# Shaping a nanobody against an archease protein

The target is an archease domain-containing protein from Fervidobacterium thailandense, and the binder is a nanobody.

Target sequence: MFKDISHTADLAYEVVCRDGEELLKDVIEIVRTHTEFQEEAVRGKNGAKVQKSKRKCYNKLRNLDNVDEDLLFDIVNEIILIIDTGYFPTKVEGTCVYFESRKAVCRLKALTYHMLTIEKEGDNFRIRMVFDV

Starting nanobody: DVQLVESGGGSVQAGGSLRLSCAASGRTSSILMMAWFRQAPGKEREFVVAIRWKGGSPSYADSVKGRFTISVDNAKDTVYLQMNSLKPEDTAVYYCAALARDADGLGSERYWGLGTQVTVSS

Structure prediction before any mutation:
Amino acid sequence: MFKDISHTADLAYEVVCRDGEELLKDVIEIVRTHTEFQEEAVRGKNGAKVQKSKRKCYNKLRNLDNVDEDLLFDIVNEIILIIDTGYFPTKVEGTCVYFESRKAVCRLKALTYHMLTIEKEGDNFRIRMVFDV
Amino acid sequence: DVQLVESGGGSVQAGGSLRLSCAASGRTSSILMMAWFRQAPGKEREFVVAIRWKGGSPSYADSVKGRFTISVDNAKDTVYLQMNSLKPEDTAVYYCAALARDADGLGSERYWGLGTQVTVSS
């Protein structure tokens, strides 16, 4: 007797960044890499962008020395939840993420606590993230 | 395997208050994070607030910060959304959402409630 125990593939990323802005830029690029868009963004005749956008600011990321695994878990999973409702992160300024209304399917289900770390290395921070897919 | 039931919606005048509840049942020990979203007629669902199931600091959308407060009662497996200083633009169906580990513990799933209507008249 034997049993197939194969399950979801995990995806692991290592991020090296100097500050929260760089961290957020890397996070939204990781998310974008695993996202299929249902339709392209459309601009109007005069170059006007798609109308619906939202902003979420993460002021606790201004100083990565004060960031722990719980905060990383909360922020990244919040972004994934927001994508599930049809808002996709397109821009970062400071520690603020800008979301635009855009239909998308993201393969990342959650950031997990498994091997989740943030460590200071000189002027940089090294962050390890493992995602369920 | 996780069910979410919202309640507490209704009609109020601008400036009023409402308190929403989301009762979780089933495999509630697997819940990692709870959130509220809302959807106005003809609009897409938007984020309101999220909080880690155990010991988390809440994270609010800018549009509700200072007016809405989320709390968790783990003894009752329930989250609450206290909504104060309500505005007509808060009119929406409010949905509870959960991020939870699935039954085999190797993956995660997202669960949604059916929603509760909040109407704020001017």
């Amino acid at each position: 007797m034997f049993k197939d125990i194969s399950h979801t593939a995990d995806l692991a990323y290592e991020v090296v960044c100097r500050d929260g802005e760089e961290l957020l830029k890397d996070v939204i690029e990781i998310v974008r890499t695993h996202t299929e868009f249902q339709e392209e963004a459309v601009r109007g005749k005069n170059g006007a962008k798609v109308q619906k956008s939202k902003r979420k600011c993460y002021n606790k990321l201004r100083n990565l020395d004060n960031v722990d695994e719980d905060l990383l878990f909360d922020i990244v999973n919040e972004i994934i939840l927001i994508i599930d409702t049809g808002y996709f992160p397109t821009k970062v300024e400071g520690t603020c993420v800008y979301f635009e209304s855009r239909k998308a399917v993201c393969r990342l289900k959650a950031l997990t606590y498994h091997m989740l770390t943030i460590e200071k290395e000189g002027d940089n921070f090294r962050i390890r993230m493992v995602f369920d897919v | 395997d996780v069910q979410l039931v919202e309640s507490g919606g209704g009609s109020v005048q601008a400036g009023g208050s409402l308190r929403l509840s989301c009762a979780a049942s089933g495999r509630t020990s697997s819940i990692l994070m709870m959130a509220w979203f809302r959807q106005a007629p003809g609009k897409e669902r938007e984020f309101v607030v999220a909080i880690r199931w155990k010991g988390g600091s809440p994270s609010y959308a800018d549009s509700v910060k200072g007016r809405f407060t989320i709390s968790v009662d783990n003894a009752k497996d329930t989250v609450y959304l206290q909504m104060n200083s309500l505005k007509p633009e808060d009119t929406a169906v409010y949905y509870c959402a959960a991020l939870a580990r699935d039954a085999d513990g190797l993956g995660s799933e997202r669960y949604w409630g059916l929603g509760t209507q909040v109407t704020v008249s001017s």

The target's site combines a helical face, running from Asp70 to Thr85, with nearby strands and loops. Numbering is sequential along each chain and follows no antibody scheme. All structures and outcomes here are computed predictions about the interface, not measurements.

Each trial edits the best design so far, and its edits are kept only if they improve on it.

## CDR2, CDR3 and the target's aspartates

Problem: The binder's Arg52 lies against the target's Phe73 and forms salt bridges with Asp70 and Asp74, while its Ser108 hydrogen-bonds to the target's Asp132. Suppose we swap in R52I and S108K. Is that an upgrade?

Solution: No, a predicted downgrade, with no reliable binding arrangement. Isoleucine cannot pair with acids and lysine may crowd Ser108's place, so either edit could be responsible.

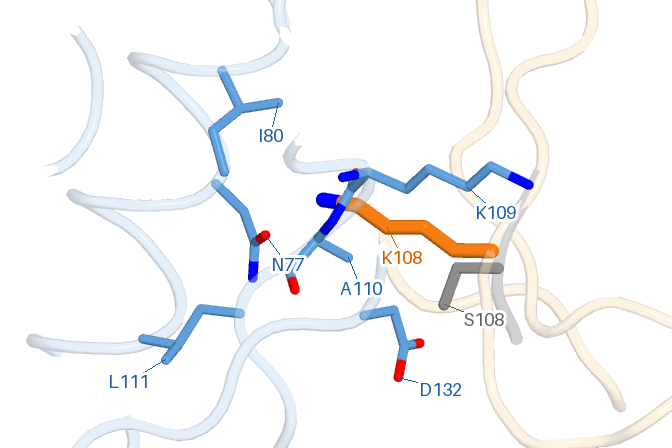
S108K laid onto the earlier design's pose near the target's Ala110 and Asp132, with the old side chain gray, the new one orange and target residues blue. Each close-up shows one of several predicted models, with close polar atoms joined by dashes; the description keeps to bonds found in a majority of the models.

Problem: The binder's Asp104 has no lasting target contact. Its Arg110 rests against the target's Leu81 and pairs with Asp84. Do D104Y and R110K make a better binder?

Solution: Yes, the prediction is better, and both edits carry forward. Lys110 preserves arginine's contacts, Tyr104 finds no steady partner in this model, and Ser108 settles against Asp132. These small shifts do not reveal which edit helps.

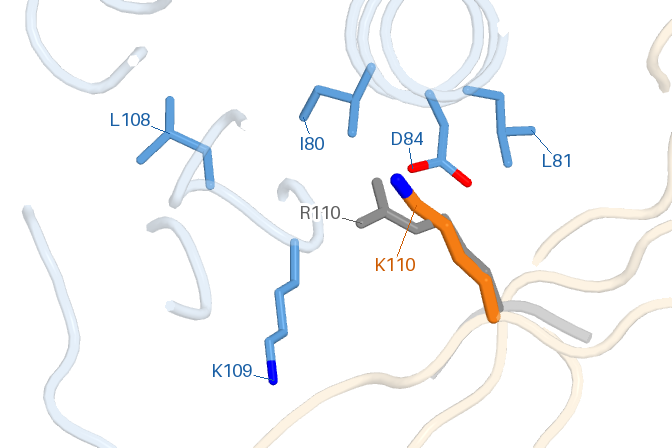
R110K beside the target's Leu81 and Asp84.

Problem: The binder's Gly107 only grazes the target's Asp132, while Ser108 hydrogen-bonds to it through side chain and backbone. With G107L and S108T, should we expect to keep, gain or lose binding?

Solution: A gain is expected, and both edits are kept. Leu107 reaches the target's His7. Thr108 retains the hydrogen bonds and also meets the target's Ala110, plausibly through its extra methyl group. Either edit could supply the benefit.

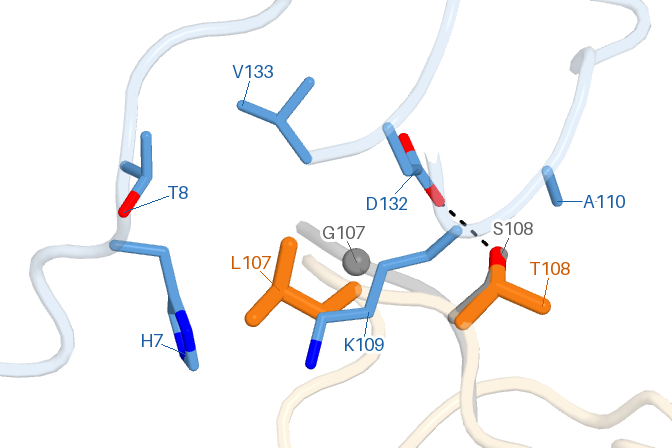
G107L and S108T near the target's His7, Ala110 and Asp132.

## The CDR loops across the site

Problem: The binder's Arg52 pairs with the target's Asp70 and Asp74, and its Thr108 contacts Ala110 and Asp132. Would R52L with T108K be an upgrade?

Solution: No, a large predicted downgrade, with no dependable fit. Leucine gives up the positive charge. Lysine might seem to suit Asp132, but is perhaps too long to replace a small hydroxyl side chain. The two effects cannot be separated.

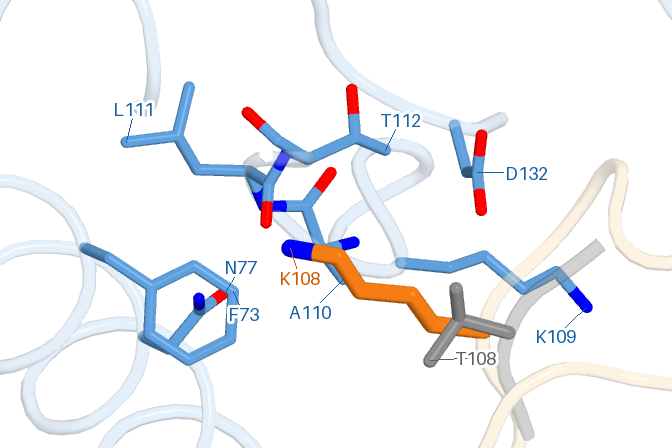
T108K laid onto the earlier design's pose, near the target's Asn77, Ala110 and Asp132.

Problem: The binder's Ser59 hydrogen-bonds to the target's Lys56 and Glu78, and in the best design so far Tyr104 rests on the target's Ile5. Is the S59G, Y104F version a better binder?

Solution: No, it is predicted to be much poorer, and its placement is uncertain. Each edit removes a hydroxyl. Serine's has clear target partners, which makes it the likelier loss, though this remains an inference.

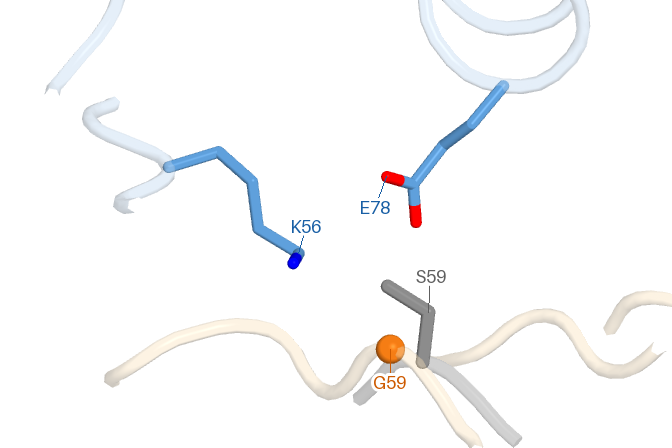
S59G beside the target's Lys56 and Glu78.

Problem: The binder's Met33 lies against the target's Asp74 and Asn77, while its Glu109 has no persistent partner. Do M33A and E109K keep, gain or lose binding?

Solution: They are likely to lose a great deal, and no convincing complex emerges. Alanine may leave a gap against the helix, and the new lysine may repel the target's Lys109.

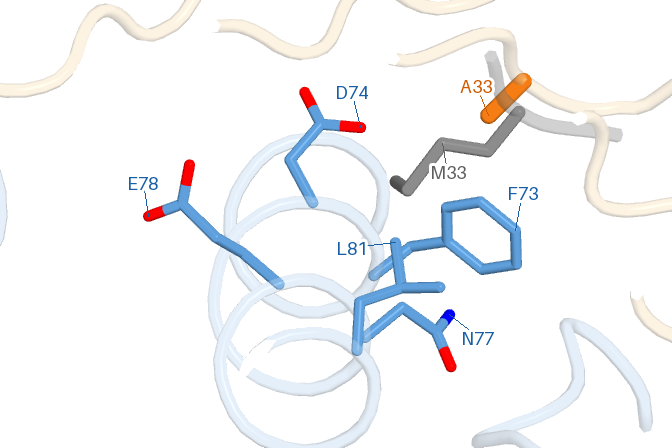
M33A facing the target's Asp74, Asn77 and Leu81.

Problem: The binder's Leu106 touches the target's Ile5, and its Lys110 lies along Leu81 and Asp84. Suppose we introduce L106F and K110R. Is that an upgrade?

Solution: No, predicted binding falls sharply, with no trustworthy orientation. Both side chains keep their general chemistry but grow, so either may fit its space poorly.

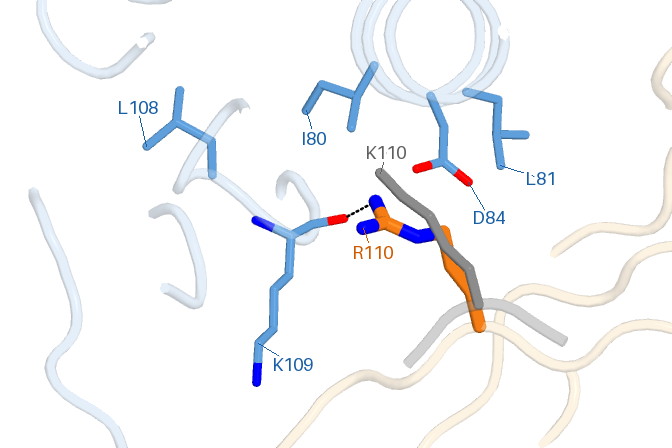
K110R near the target's Leu81, Asp84 and Lys109.

Problem: Return to the binder's Arg52 and its salt bridges with the target's Asp70 and Asp74. Does R52V alone give a better binder?

Solution: No, a far poorer one is predicted, and it cannot be placed with confidence. This single edit isolates the position. A short, nonpolar valine probably leaves the aspartates without the partner they need.

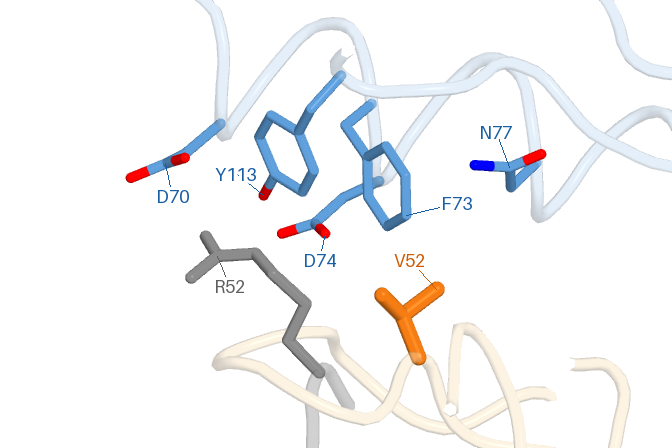
R52V facing the target's Asp70, Phe73 and Asp74.

Problem: R52K keeps a positive charge opposite those same aspartates, and S57I enlarges a binder serine that just brushes the target's Lys60. Does the pair keep, gain or lose binding?

Solution: A heavy loss is expected, with the binding arrangement unresolved. Lysine may lack the reach and broad hydrogen-bonding tip of arginine, although the isoleucine could also be at fault.

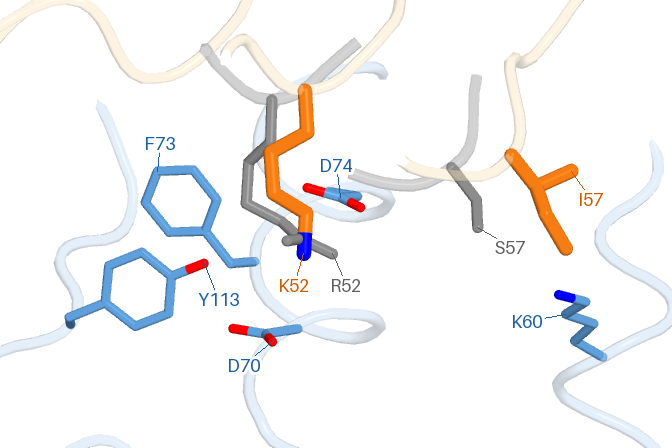
R52K and S57I near the target's Lys60, Asp70 and Asp74.

## Around the target's Leu81 and Asp84

Problem: The binder's Lys110 lies against the target's Leu81 and Asp84. Would K110R by itself be an upgrade?

Solution: No, a large predicted downgrade. Arginine keeps those contacts, forms a salt bridge with Asp84 and hydrogen-bonds to the backbone of the target's Lys109. Elsewhere, the binder's Glu44 loses its salt bridge with the target's Lys103. Arginine may shift the whole binder, but the local contacts do not explain the drop.

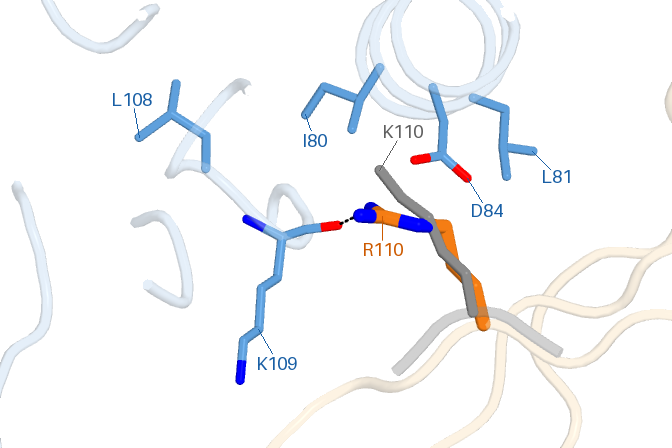
K110R among the target's Ile80, Leu81, Asp84 and Lys109.

Problem: The binder's Ala35 lightly touches the target's Leu81, and its Leu106 rests on Ile5. Do A35W and L106I make a better binder?

Solution: No, the prediction is much poorer and offers no settled fit. Tryptophan may be too bulky for alanine's space, and isoleucine's earlier branch could disturb the contact with Ile5.

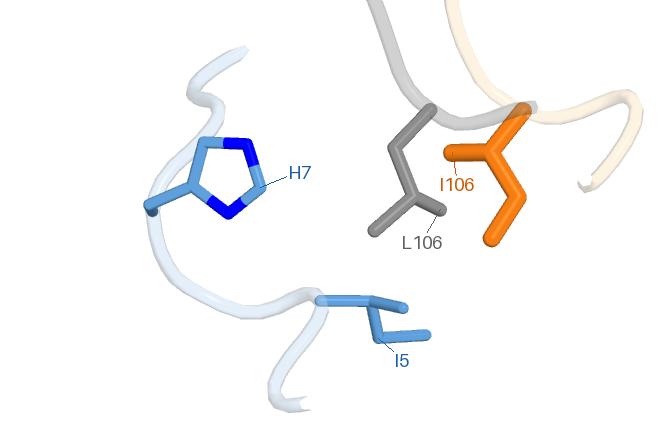
L106I beside the target's Ile5 and His7.

Problem: A35V is a smaller enlargement beside the target's Leu81, and E109F replaces a binder glutamate with no steady partner. Do they keep, gain or lose binding?

Solution: They are likely to lose substantially, and the docking is again unreliable. Position 35 may have little spare room, or glutamate may help through its general attraction to the target's Lys109. Neither idea is tested alone.

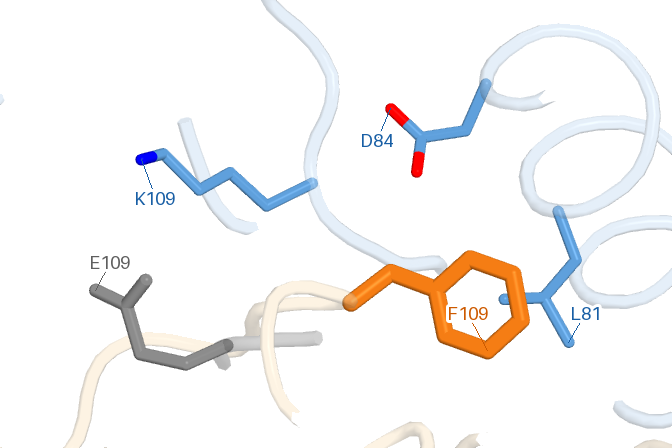
E109F laid onto the earlier design's pose, near the target's Leu81, Asp84 and Lys109.

Problem: The binder's Ser59 bonds to the target's Lys56 and Glu78, and its Lys110 meets Leu81 and Asp84. Would S59K with K110H be an upgrade?

Solution: No, a steep predicted downgrade, without a credible complex. Lys59 would put a positive charge beside the target's Lys56, while histidine, shorter and mostly neutral, may suit Asp84 poorly. Either could account for it.

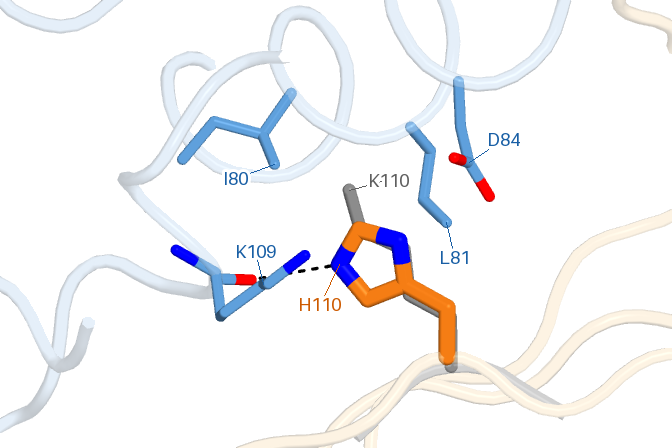
K110H near the target's Leu81 and Asp84.

## CDR3 beside the target's His7 and Asp132

Problem: The binder's Arg101 forms a salt bridge with the target's Asp132, and its Leu107 leans on His7. Is the R101K, L107V version a better binder?

Solution: Yes, it is predicted to be better, and both edits carry forward. Lys101 keeps the salt bridge, and Val107 touches His7 and the target's Lys109, which now also pairs with the binder's Glu109. Smaller side chains may let the loop settle more comfortably, though the credit cannot be divided.

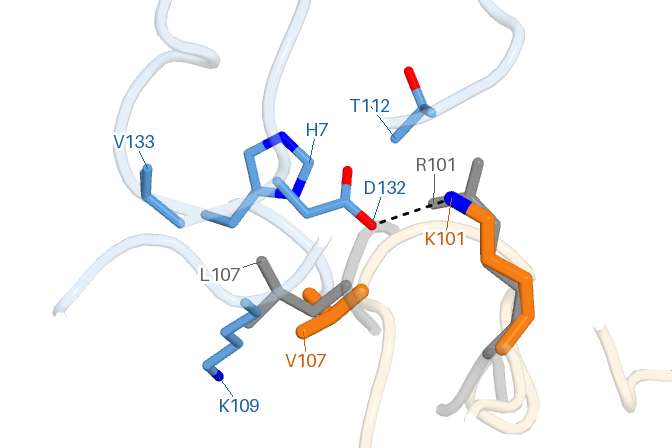
R101K and L107V near the target's His7, Lys109 and Asp132.

Problem: The binder's Val107 contacts the target's His7 and Lys109. Does V107G keep, gain or lose binding?

Solution: A gain is expected, and the edit stays. Glycine only skims Asp132, and the salt bridges from the binder's Lys101 and Glu109 disappear, while its Lys110 gains a hydrogen bond to the backbone of the target's Lys109. The contacts hardly explain the improvement, but glycine's flexibility may ease the loop's turn.

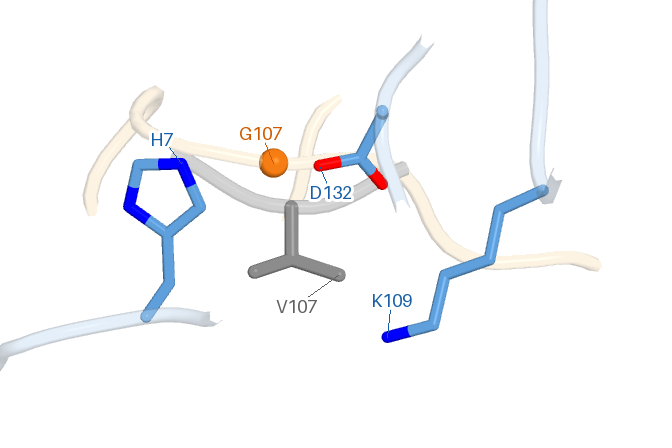
V107G near the target's His7, Lys109 and Asp132.

## The whole interface

This last design is the best overall. It carries R101K, D104Y, S108T and R110K, with position 107 back at glycine. Its modelled interface is confident, and it is predicted to bind far better than the start.

Final nanobody: DVQLVESGGGSVQAGGSLRLSCAASGRTSSILMMAWFRQAPGKEREFVVAIRWKGGSPSYADSVKGRFTISVDNAKDTVYLQMNSLKPEDTAVYYCAALAKDAYGLGTEKYWGLGTQVTVSS

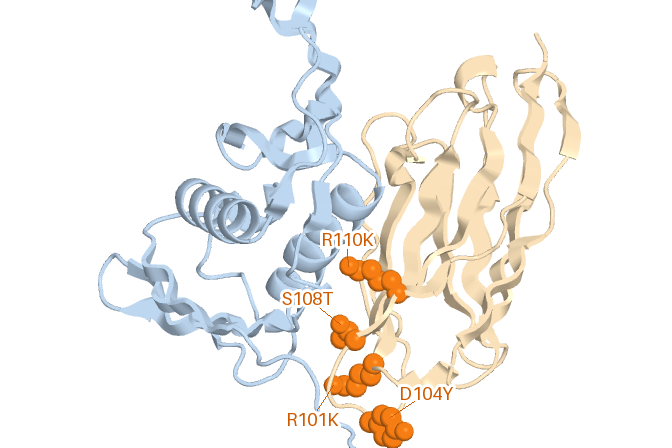
The whole final complex, with the target pale blue, the binder pale orange and side chains that differ from the start as orange spheres.

## What this target wants

On the helical face, the predictions favor binder Arg52 opposite the target's Asp70 and Asp74, and Lys110 along Leu81 and Asp84. Single edits support both choices. Binder Leu32, Met33 and Leu99 cover the target's Phe73, Asn77 and their neighbors, and Ser59 offers a small hydroxyl to Lys56 and Glu78.

The unedited framework also carries the modelled interface. Its Phe37 and Phe47 cover the target's Leu81 and Ile82 region, while its Glu44, Glu46 and Asp62 pair with the target's Lys103, Lys54 and Arg55, respectively.

In CDR3, the predictions favor a small hydroxyl side chain such as Thr108 for the target's Ala110 and Asp132, Tyr104 and Leu106 against the target's Ile5, and glycine over valine at 107. They also retain Lys101, though it is never tested alone.

The clearest things to avoid are valine at binder position 52 and arginine at 110. Paired edits also caution against other replacements at 52, lysine at 108, larger residues at 35, and giving up Met33, Ser59, Leu106 or Glu109. Throughout, neither matching charge nor extra contacts guarantees better predicted binding.